The target is a MoaD/ThiS family protein from Bacillaceae.

Target sequence: MSVQITFSGSLVNQSTPEVWNVLEEEFESVILLLKKEKPSLYKKIIDSNGNFRSFVGVYLNGTQLEGHFKDIKLRQNDEVLFIGSVAGG

Starting binder sequence: QKIFDFKKLRLSRNEILVLVSLFRDFVRENGPPPGEPPEAFFNMSPDELFEMLKRNEKEFEKIYRILKKNPGSPLARNALDLMEIIPWRARQ

Here is the predicted structure of the unmutated complex.
């Protein structure tokens, strides 16, 4: 009974991805956990208005999350993926 | 040199679908590169693309090389990030 969250290596500034397995039932709870546990990573993903930054891709089970994520529910075995290159490139 | 070892890959359907979506968006914004991607990416369903890429290491490498030539595209960078997750997961 868990949701798998994957952050790409470039997003977390590591040579390998970072994976969380969480029991959260709401996507916003994942964002709040991220803010609490990894504030630097949170700021890379969420802008000052509370929206995903434009260079970050956020996907739930392969479908891009494009706007409001506050009402999104999570189910057992859901897969959330955060990817993105933060370099100005 | 071999970029992917498909004998060891455990491909997630969701990851392939994201890759396909990113690559289609990349081609839409930038036009097909010289030597173009297989037209299959534009006409196949997500399930058909998943099965084709699962069995076709050369198509994965071709996509990878096209994206590597376009480091200025945010779509290409995101797709490359994803392609690095796939091999890592296969080694778990």
């Amino acid at each position: 009974m868990s949701v798998q969250i994957t952050f790409s290596g470039s997003l977390v500034n590591q040579s390998t991805p970072e994976v969380w397995n969480v029991l959260e039932e709401e996507f916003e709870s994942v964002i709040l956990l991220l803010k609490k546990e990894k504030p630097s990573l949170y700021k890379k993903i969420i802008d000052s208005n509370g929206n995903f930054r434009s260079f970050v891709g956020v996907y739930l089970n392969g479908t891009q999350l494009e706007g409001h994520f506050k009402d999104i529910k999570l189910r057992q075995n859901d897969e959330v993926l955060f990817i993105g290159s933060v370099a100005g490139g | 040199q071999k970029i992917f070892d498909f004998k060891k890959l455990r491909l997630s359907r969701n990851e392939i679908l994201v890759l396909v979506s990113l690559f289609r968006d990349f081609v839409r914004e930038n036009g097909p590169p010289p030597g173009e991607p297989p037209e299959a990416f534009f006409n196949m369903s997500p399930d058909e693309l998943f099965e084709m890429l699962k069995r076709n290491e050369k198509e994965f490498e071709k996509i990878y090389r096209i994206l590597k030539k376009n480091p200025g595209s945010p779509l290409a960078r995101n797709a490359l990030d994803l392609m690095e997750i796939i091999p890592w997961r296969a080694r778990q």

Every structure and effect described here comes from a computer prediction of the complex, and none has been measured.

## Design 1

Under N14A+R77Q, the predicted interface becomes weaker. In the starting binder, N14 on helix 1 rests against target N61 and hydrogen-bonds to target E79, while R77 on helix 5 lies against target S85. Alanine cannot make that bond, and glutamine is shorter than arginine and uncharged. The variant has no reliable placement, so neither replacement can be singled out. The starting design remains the baseline, the best so far.

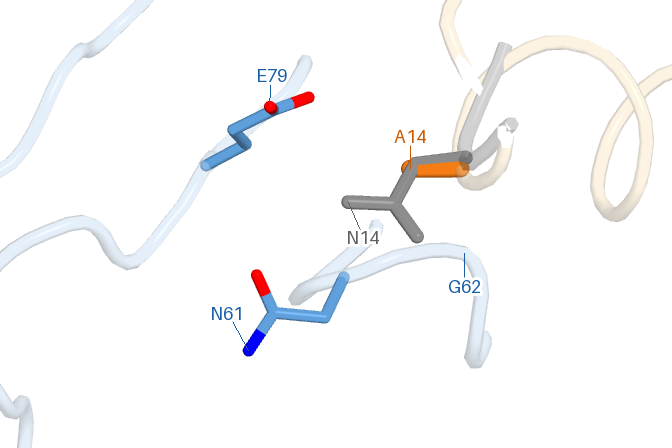
N14A near target N61, G62 and E79, with the old side chain gray, the new one orange and target residues blue. Dashes in these pictures mark polar contacts in a single prediction; the discussion ignores those that don't recur across predictions.

## Design 2

The R10K+R89K variant probably binds about as well as the baseline. Binder loop position 10 makes no lasting contact either way. On helix 5, R89 only grazes target Q4 and T6, whereas K89 hydrogen-bonds to them. Meanwhile, binder D81 loses its bond to the backbone of target G84, which may offset the gain. Neither replacement is kept.

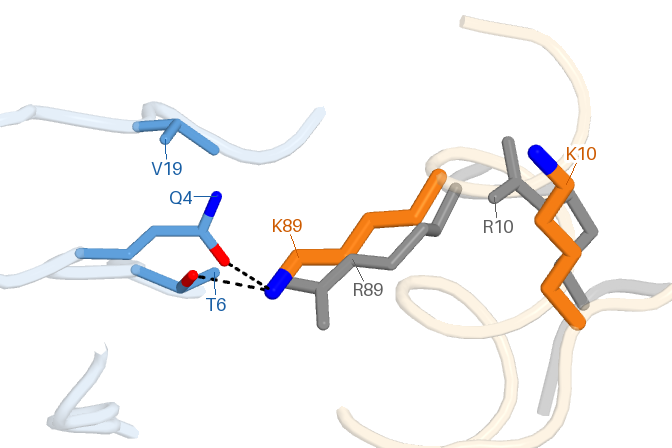
R89K and R10K, shown with target Q4, T6 and V19.

## Design 3

S12A+D81K is predicted to underperform the baseline by a wide margin. Binder S12, in a loop, hydrogen-bonds to target E79. D81, on helix 5, bonds to target S8, S10 and the G84 backbone. Alanine removes the hydroxyl, and lysine puts a positive donor where a carboxylate accepted hydrogen bonds. Either could explain why the model cannot settle on a complex.

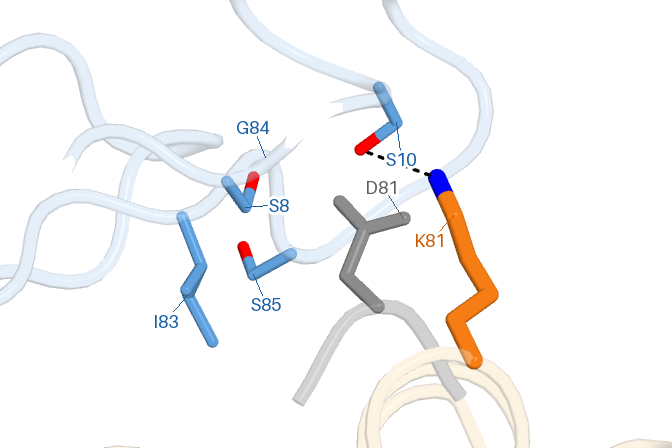
D81K beside target S8, S10, I83, G84 and S85.

## Design 4

According to the prediction, N78Q+D81E+R89K makes the binder far better at holding the target. All three sit on helix 5. Q78 retains asparagine's contact with target I83 and adds a hydrogen bond to the target F55 backbone. E81 still bonds to target S8 and S10, now nestles against them, and trades the G84 backbone for that of S10. K89 again bonds to target Q4 and T6.

Positions 78 and 81 each gain a methylene while keeping their functional group, so extra reach is a plausible explanation, although neither is tested alone. This becomes the baseline.

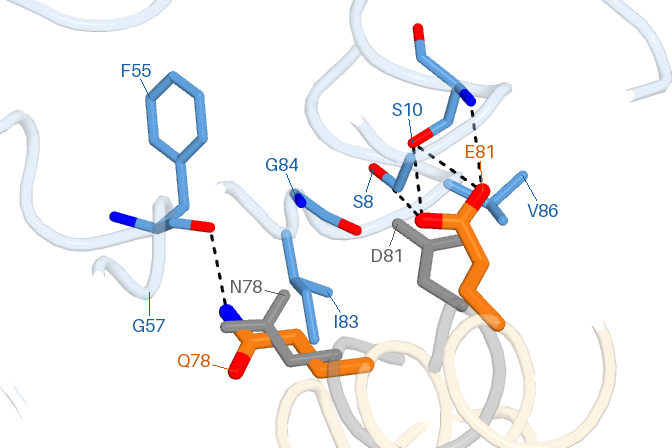
D81E and N78Q among target S8, S10, F55, G57, I83, G84 and V86.

## Design 5

Once S12A+V18Y+W88I is made, the modelled interaction is severely undermined. Binder S12 only brushes target E79 in this baseline. V18, on helix 1, fits against target Y59, G62 and L81, and W88, on helix 5, covers target T16, P17 and V19. Tyrosine may crowd the first patch and isoleucine may leave the second partly bare, but no dependable structure emerges to check this.

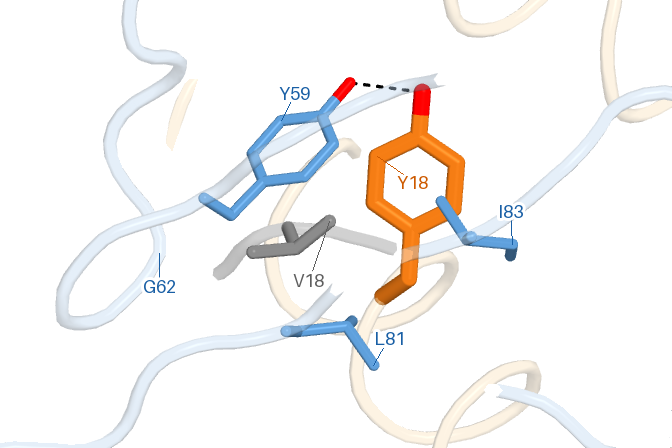
V18Y facing target Y59, G62, L81 and I83.

## Design 6

Against the target, R77Q+I85V is predicted to perform far worse than the baseline. Binder R77 hydrogen-bonds to target S85 and touches A87, while Q77 lies against target V86 instead. On the same helix, I85 spans target T6, S8 and P17, but the smaller valine reaches only P17.

Binder L17 gains contact with target G62, yet W88 leaves target V19 and K89 loses its bond to target Q4. This pattern suggests that the end of helix 5 sits less snugly.

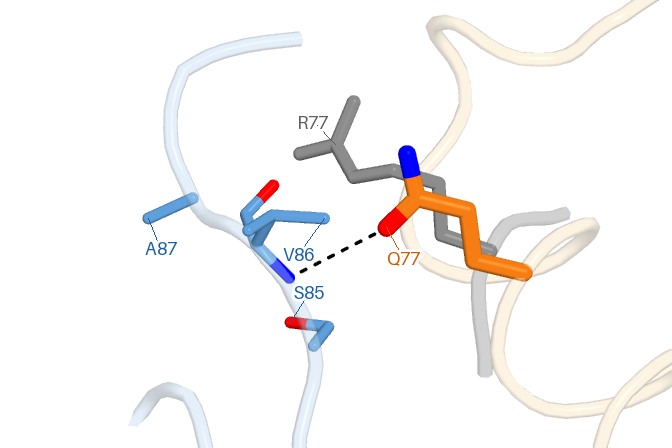
R77Q next to target S85, V86 and A87.

## Design 7

Under N14V+R77K+Q78V, the computed interface becomes much weaker, and the binder's position is uncertain. Valine side chains cannot form the bonds from binder N14 to target E79 or from binder Q78 to the target F55 backbone. Valine also favors helices only weakly. K77 keeps the charge but may miss target S85, and the three effects cannot be separated.

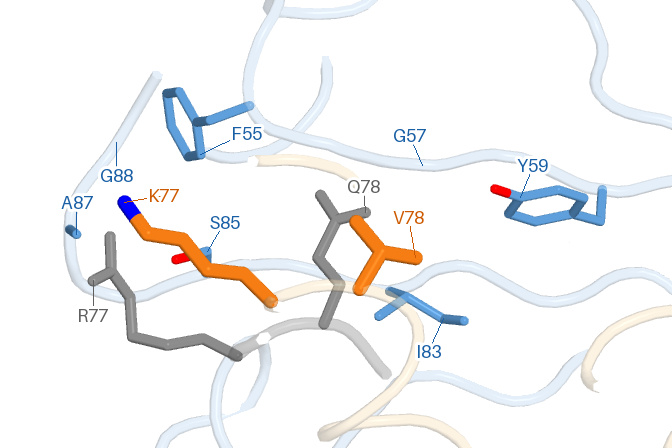
Q78V and R77K with target F55, G57, Y59, I83, S85, A87 and G88.

## Design 8

The R77Q+W88H variant probably binds far worse, and it yields no trustworthy complex. The arginine that meets target S85 and A87 is gone. Histidine also offers a smaller, more polar ring than tryptophan to target T16, P17 and V19. As with W88I, shrinking this side chain accompanies a large loss, hinting that the broad indole matters.

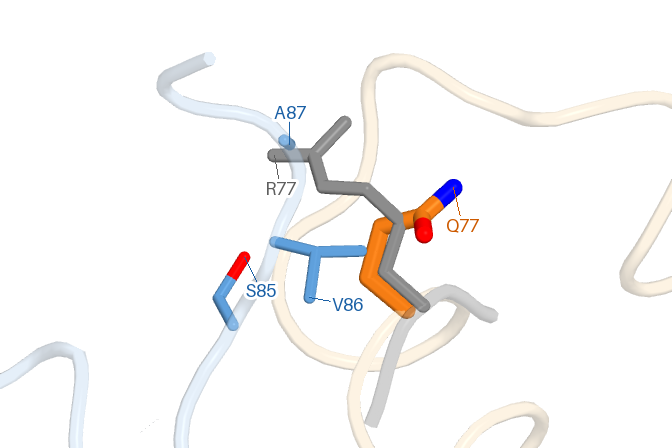
R77Q alongside target S85, V86 and A87.

## Design 9

E15Q+L22V+E81M+K89Q falls far short of the baseline in the prediction. Binder E15 and L22, on helix 1, only skim target T6 and Y59, respectively. More is at stake on helix 5, where methionine cannot reproduce E81's bonds to target S8 and S10, and glutamine removes the amine that bonds to target Q4 and T6. These are the likelier causes, though no credible arrangement is available to confirm it.

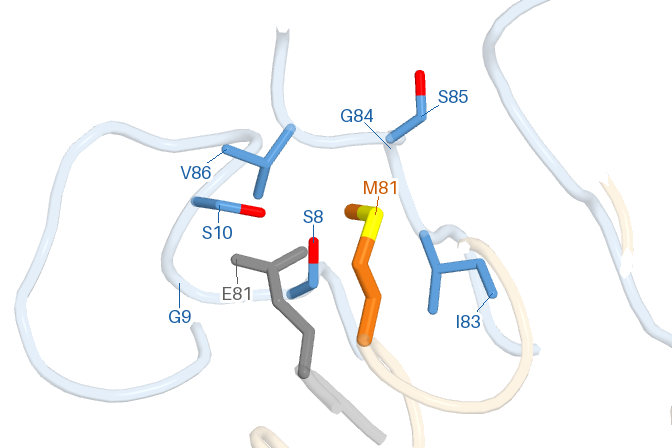
E81M amid target S8, G9, S10, I83, G84, S85 and V86.

## Design 10

According to the prediction, K62R+R77Q makes the binder better at holding the target. Binder position 62, on helix 4, has no persistent contact before or after. Q77 gives up arginine's bond to target S85 and its contact with A87. It instead settles against target S85 and V86 and hydrogen-bonds to the V86 backbone.

The shorter amide seems to suit this loop, although K62R could contribute indirectly. That shifts suspicion in designs 6 and 8 toward I85V and W88H. Both replacements enter the baseline.

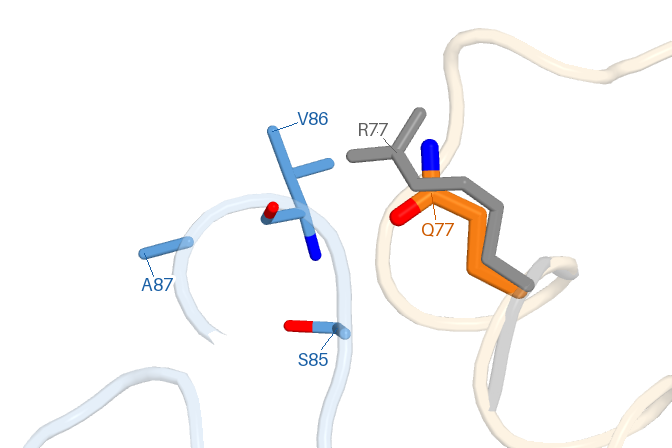
R77Q and the target loop residues S85, V86 and A87.

## Design 11

Once Q77M+L82R+K89S is made, the predicted interaction is badly undermined, with no well-defined complex. Methionine cannot repeat binder Q77's bond to the target V86 backbone, and serine is probably too short to replace K89 at target Q4 and T6. Binder L82, on helix 5, leans on target I83, so arginine brings charge to a hydrophobic contact. Any of these could be costly.

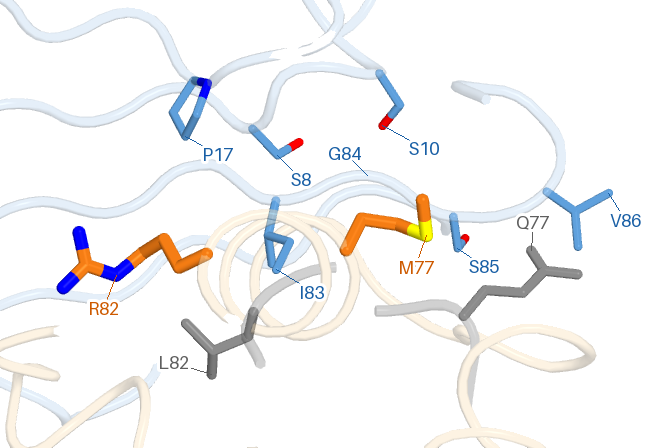
Q77M and L82R laid onto the baseline's pose, with target S8, S10, P17, I83, G84, S85 and V86.

## Design 12

Against the target, G35P+P74I is expected to perform much worse than the baseline. Binder loop position 35 has no regular target contact in either form. P74, on helix 5, just grazes target S85, whereas I74 presses against target F55 and G89.

Binder L17 also gains target G62, but Q77 stops resting on target V86, and binder K89 loses its bonds to target Q4 and T6. New contacts at one end of the helix may displace the other, or the proline changes may disturb the fold.

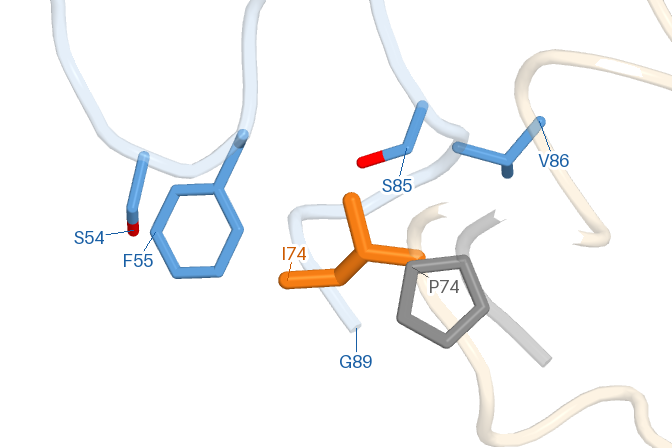
P74I near target S54, F55, S85, V86 and G89.

## Design 13

Under Q78Y+L82V, the modelled interface becomes far weaker. Binder Q78 bonds to the target F55 backbone and lies against target I83 and S85, while binder L82 also contacts I83. A rigid ring may not fit where the flexible amide does, and valine may fall short of I83. The placement is too uncertain to tell.

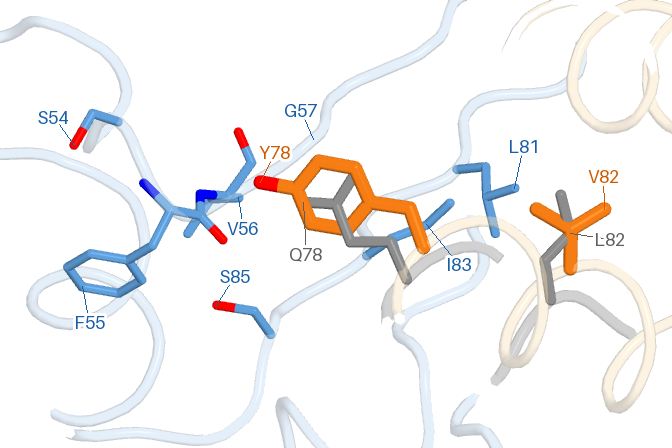
Q78Y and L82V with target S54, F55, V56, G57, L81, I83 and S85.

## Design 14

The V18L+K89F variant probably binds much worse, and the model finds no convincing fit. Leucine is hydrophobic like binder V18, but may be too long for the patch at target Y59, G62 and L81. Phenylalanine cannot supply binder K89's hydrogen bonds to target Q4 and T6.

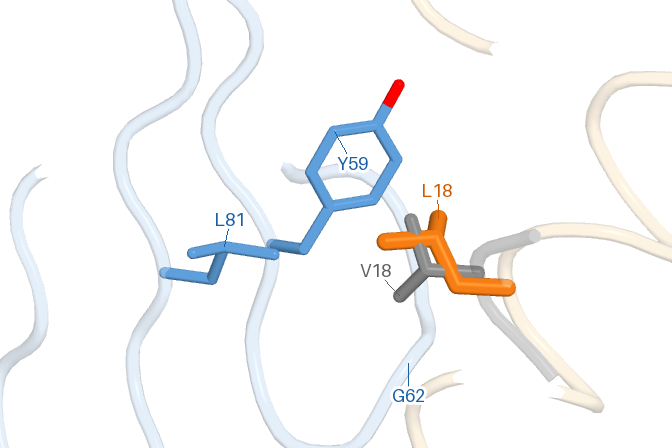
V18L opposite target Y59, G62 and L81.

## Design 15

V18T+P74V+Q78W+L82F is predicted to underperform the baseline substantially. The more polar T18 retains target Y59 but loses G62 and L81, and V74 makes no lasting contact. W78 keeps the bond to the target F55 backbone and spreads across target F55, V56, G57 and I83. F82 moves from target I83 to L81.

Elsewhere, binder E81 sits less closely against target S10, and binder K89 loses its bonds to target Q4 and T6. The large rings may gain local contact at the expense of the helix's overall seating.

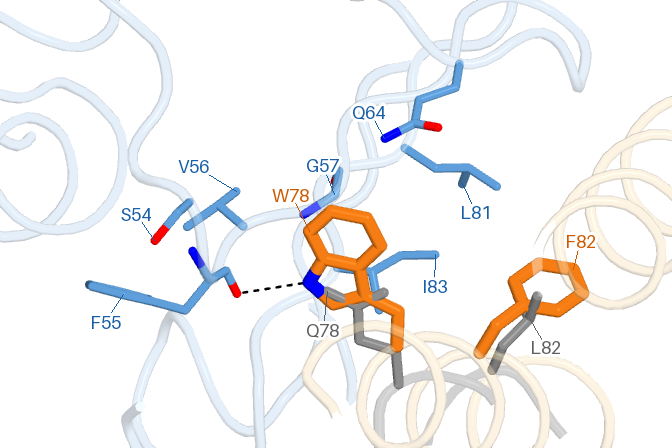
Q78W and L82F among target S54, F55, V56, G57, Q64, L81 and I83.

## Design 16

According to the prediction, P74A+L82E makes the binder far worse at holding the target, leaving its position unresolved. Binder P74 has little contact to lose, though it may shape helix 5. Glutamate at 82 would put a carboxylate against hydrophobic target I83, which makes it the stronger suspect.

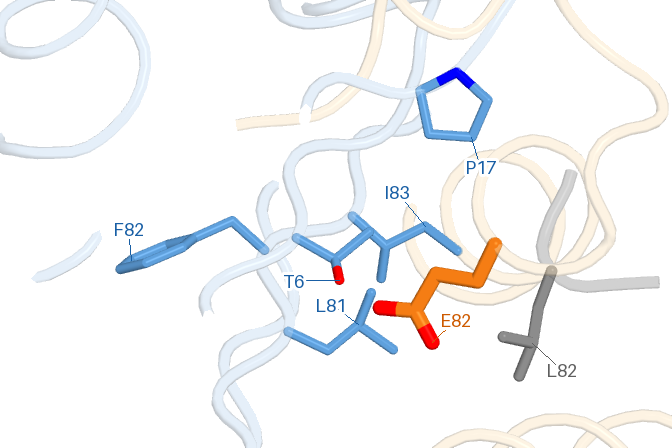
L82E laid onto the baseline's pose, with target T6, P17, L81, F82 and I83.

## Design 17

Once E81D+I85M is made, the computed interaction is weakened. Binder D81 still hydrogen-bonds to target S8 and S10, but loses glutamate's close fit against them and exchanges the G9 and S10 backbone bonds for G84. M85 keeps target P17 and swaps S8 for T6. Binder Q77 eases off target V86, and binder K89's bonds to target Q4 and T6 disappear. The result is consistent with glutamate's reach helping, though I85M may share the cost.

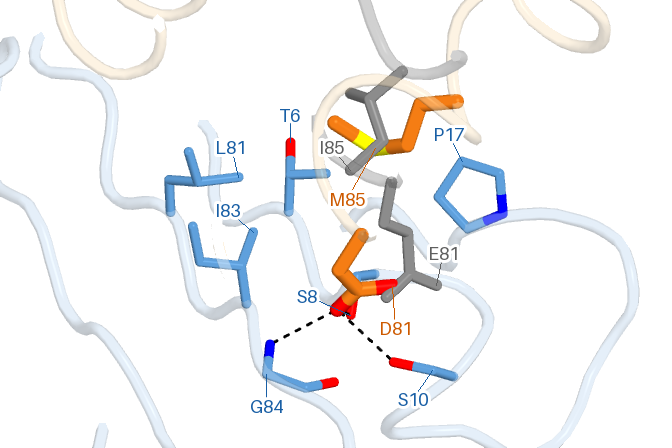
E81D and I85M with target T6, S8, S10, P17, L81, I83 and G84.

## Design 18

Against the target, N14A+E15D+K54R+Q77H is predicted to perform better than the baseline. Binder A14 loses the hydrogen bond to target E79 but lies against both E79 and N61. D15, replacing a glutamate that skimmed target T6, comes close to the like charge of E79. Position 54, on helix 3, still has no stable contact. H77 only brushes target S85 and V86, giving up glutamine's backbone bond.

These contacts do not explain the gain. A clue lies elsewhere, as binder K89 now forms a salt bridge with target E79, perhaps made accessible by the smaller residue at 14. No single replacement can be credited, and all four are kept.

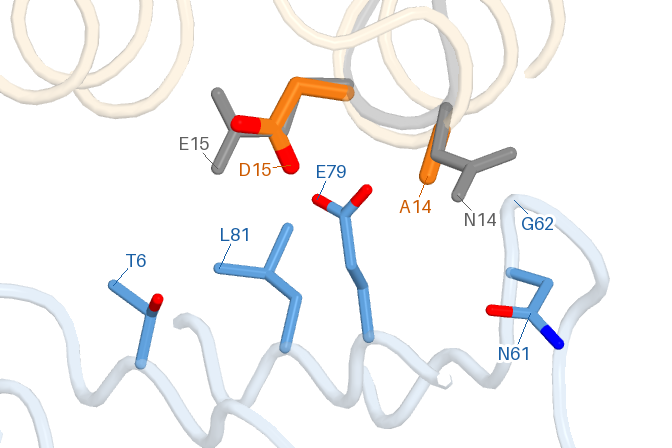
N14A and E15D beside target T6, N61, G62, E79 and L81.

## What the predictions favor

Design 18 is the best overall, with a confidently modelled interface and predicted binding far better than the start. It carries N14A+E15D+K54R+K62R+R77H+N78Q+D81E+R89K.

Final binder sequence: QKIFDFKKLRLSRADILVLVSLFRDFVRENGPPPGEPPEAFFNMSPDELFEMLRRNEKEFERIYRILKKNPGSPLAHQALELMEIIPWKARQ

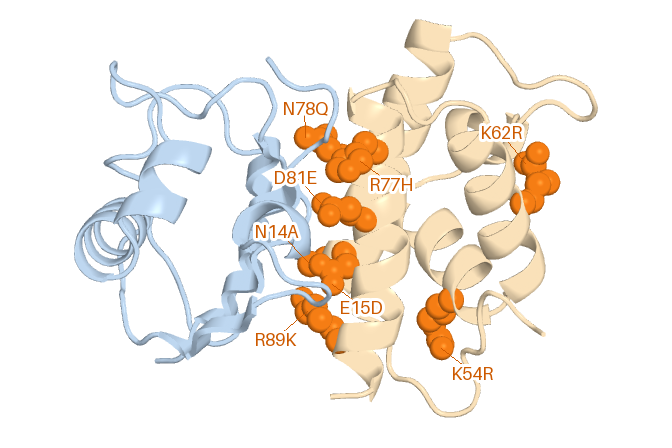
The whole final complex, with the target pale blue, the binder pale orange and side chains that differ from the start as orange spheres.

Binder helix 5 carries most of the interface. The predictions favor glutamate at 81 for target S8 and S10, glutamine at 78 beside target I83 and S85, and lysine at 89 for target Q4, T6 and E79. They also favor hydrophobic cover, with I85 against target S8 and P17, W88 over target T16, P17 and V19, and leucine at 82, which meets target I83 in earlier baselines.

On helix 1, compact V18 suits target Y59, G62 and L81, while nearby binder S12 bonds to target E79. Binder positions 14 and 77 appear more flexible, since A14, Q77 and H77 all occur in improved designs.

The apparent risks are losing the carboxylate at binder position 81, shrinking 85 or 88, putting charge at 82, placing large rings at 78, and replacing V18, P74 or K89. Because these come from combined replacements, each remains an inference. Overall, the predictions favor side chains that fit closely while leaving helix 5 seated along its length.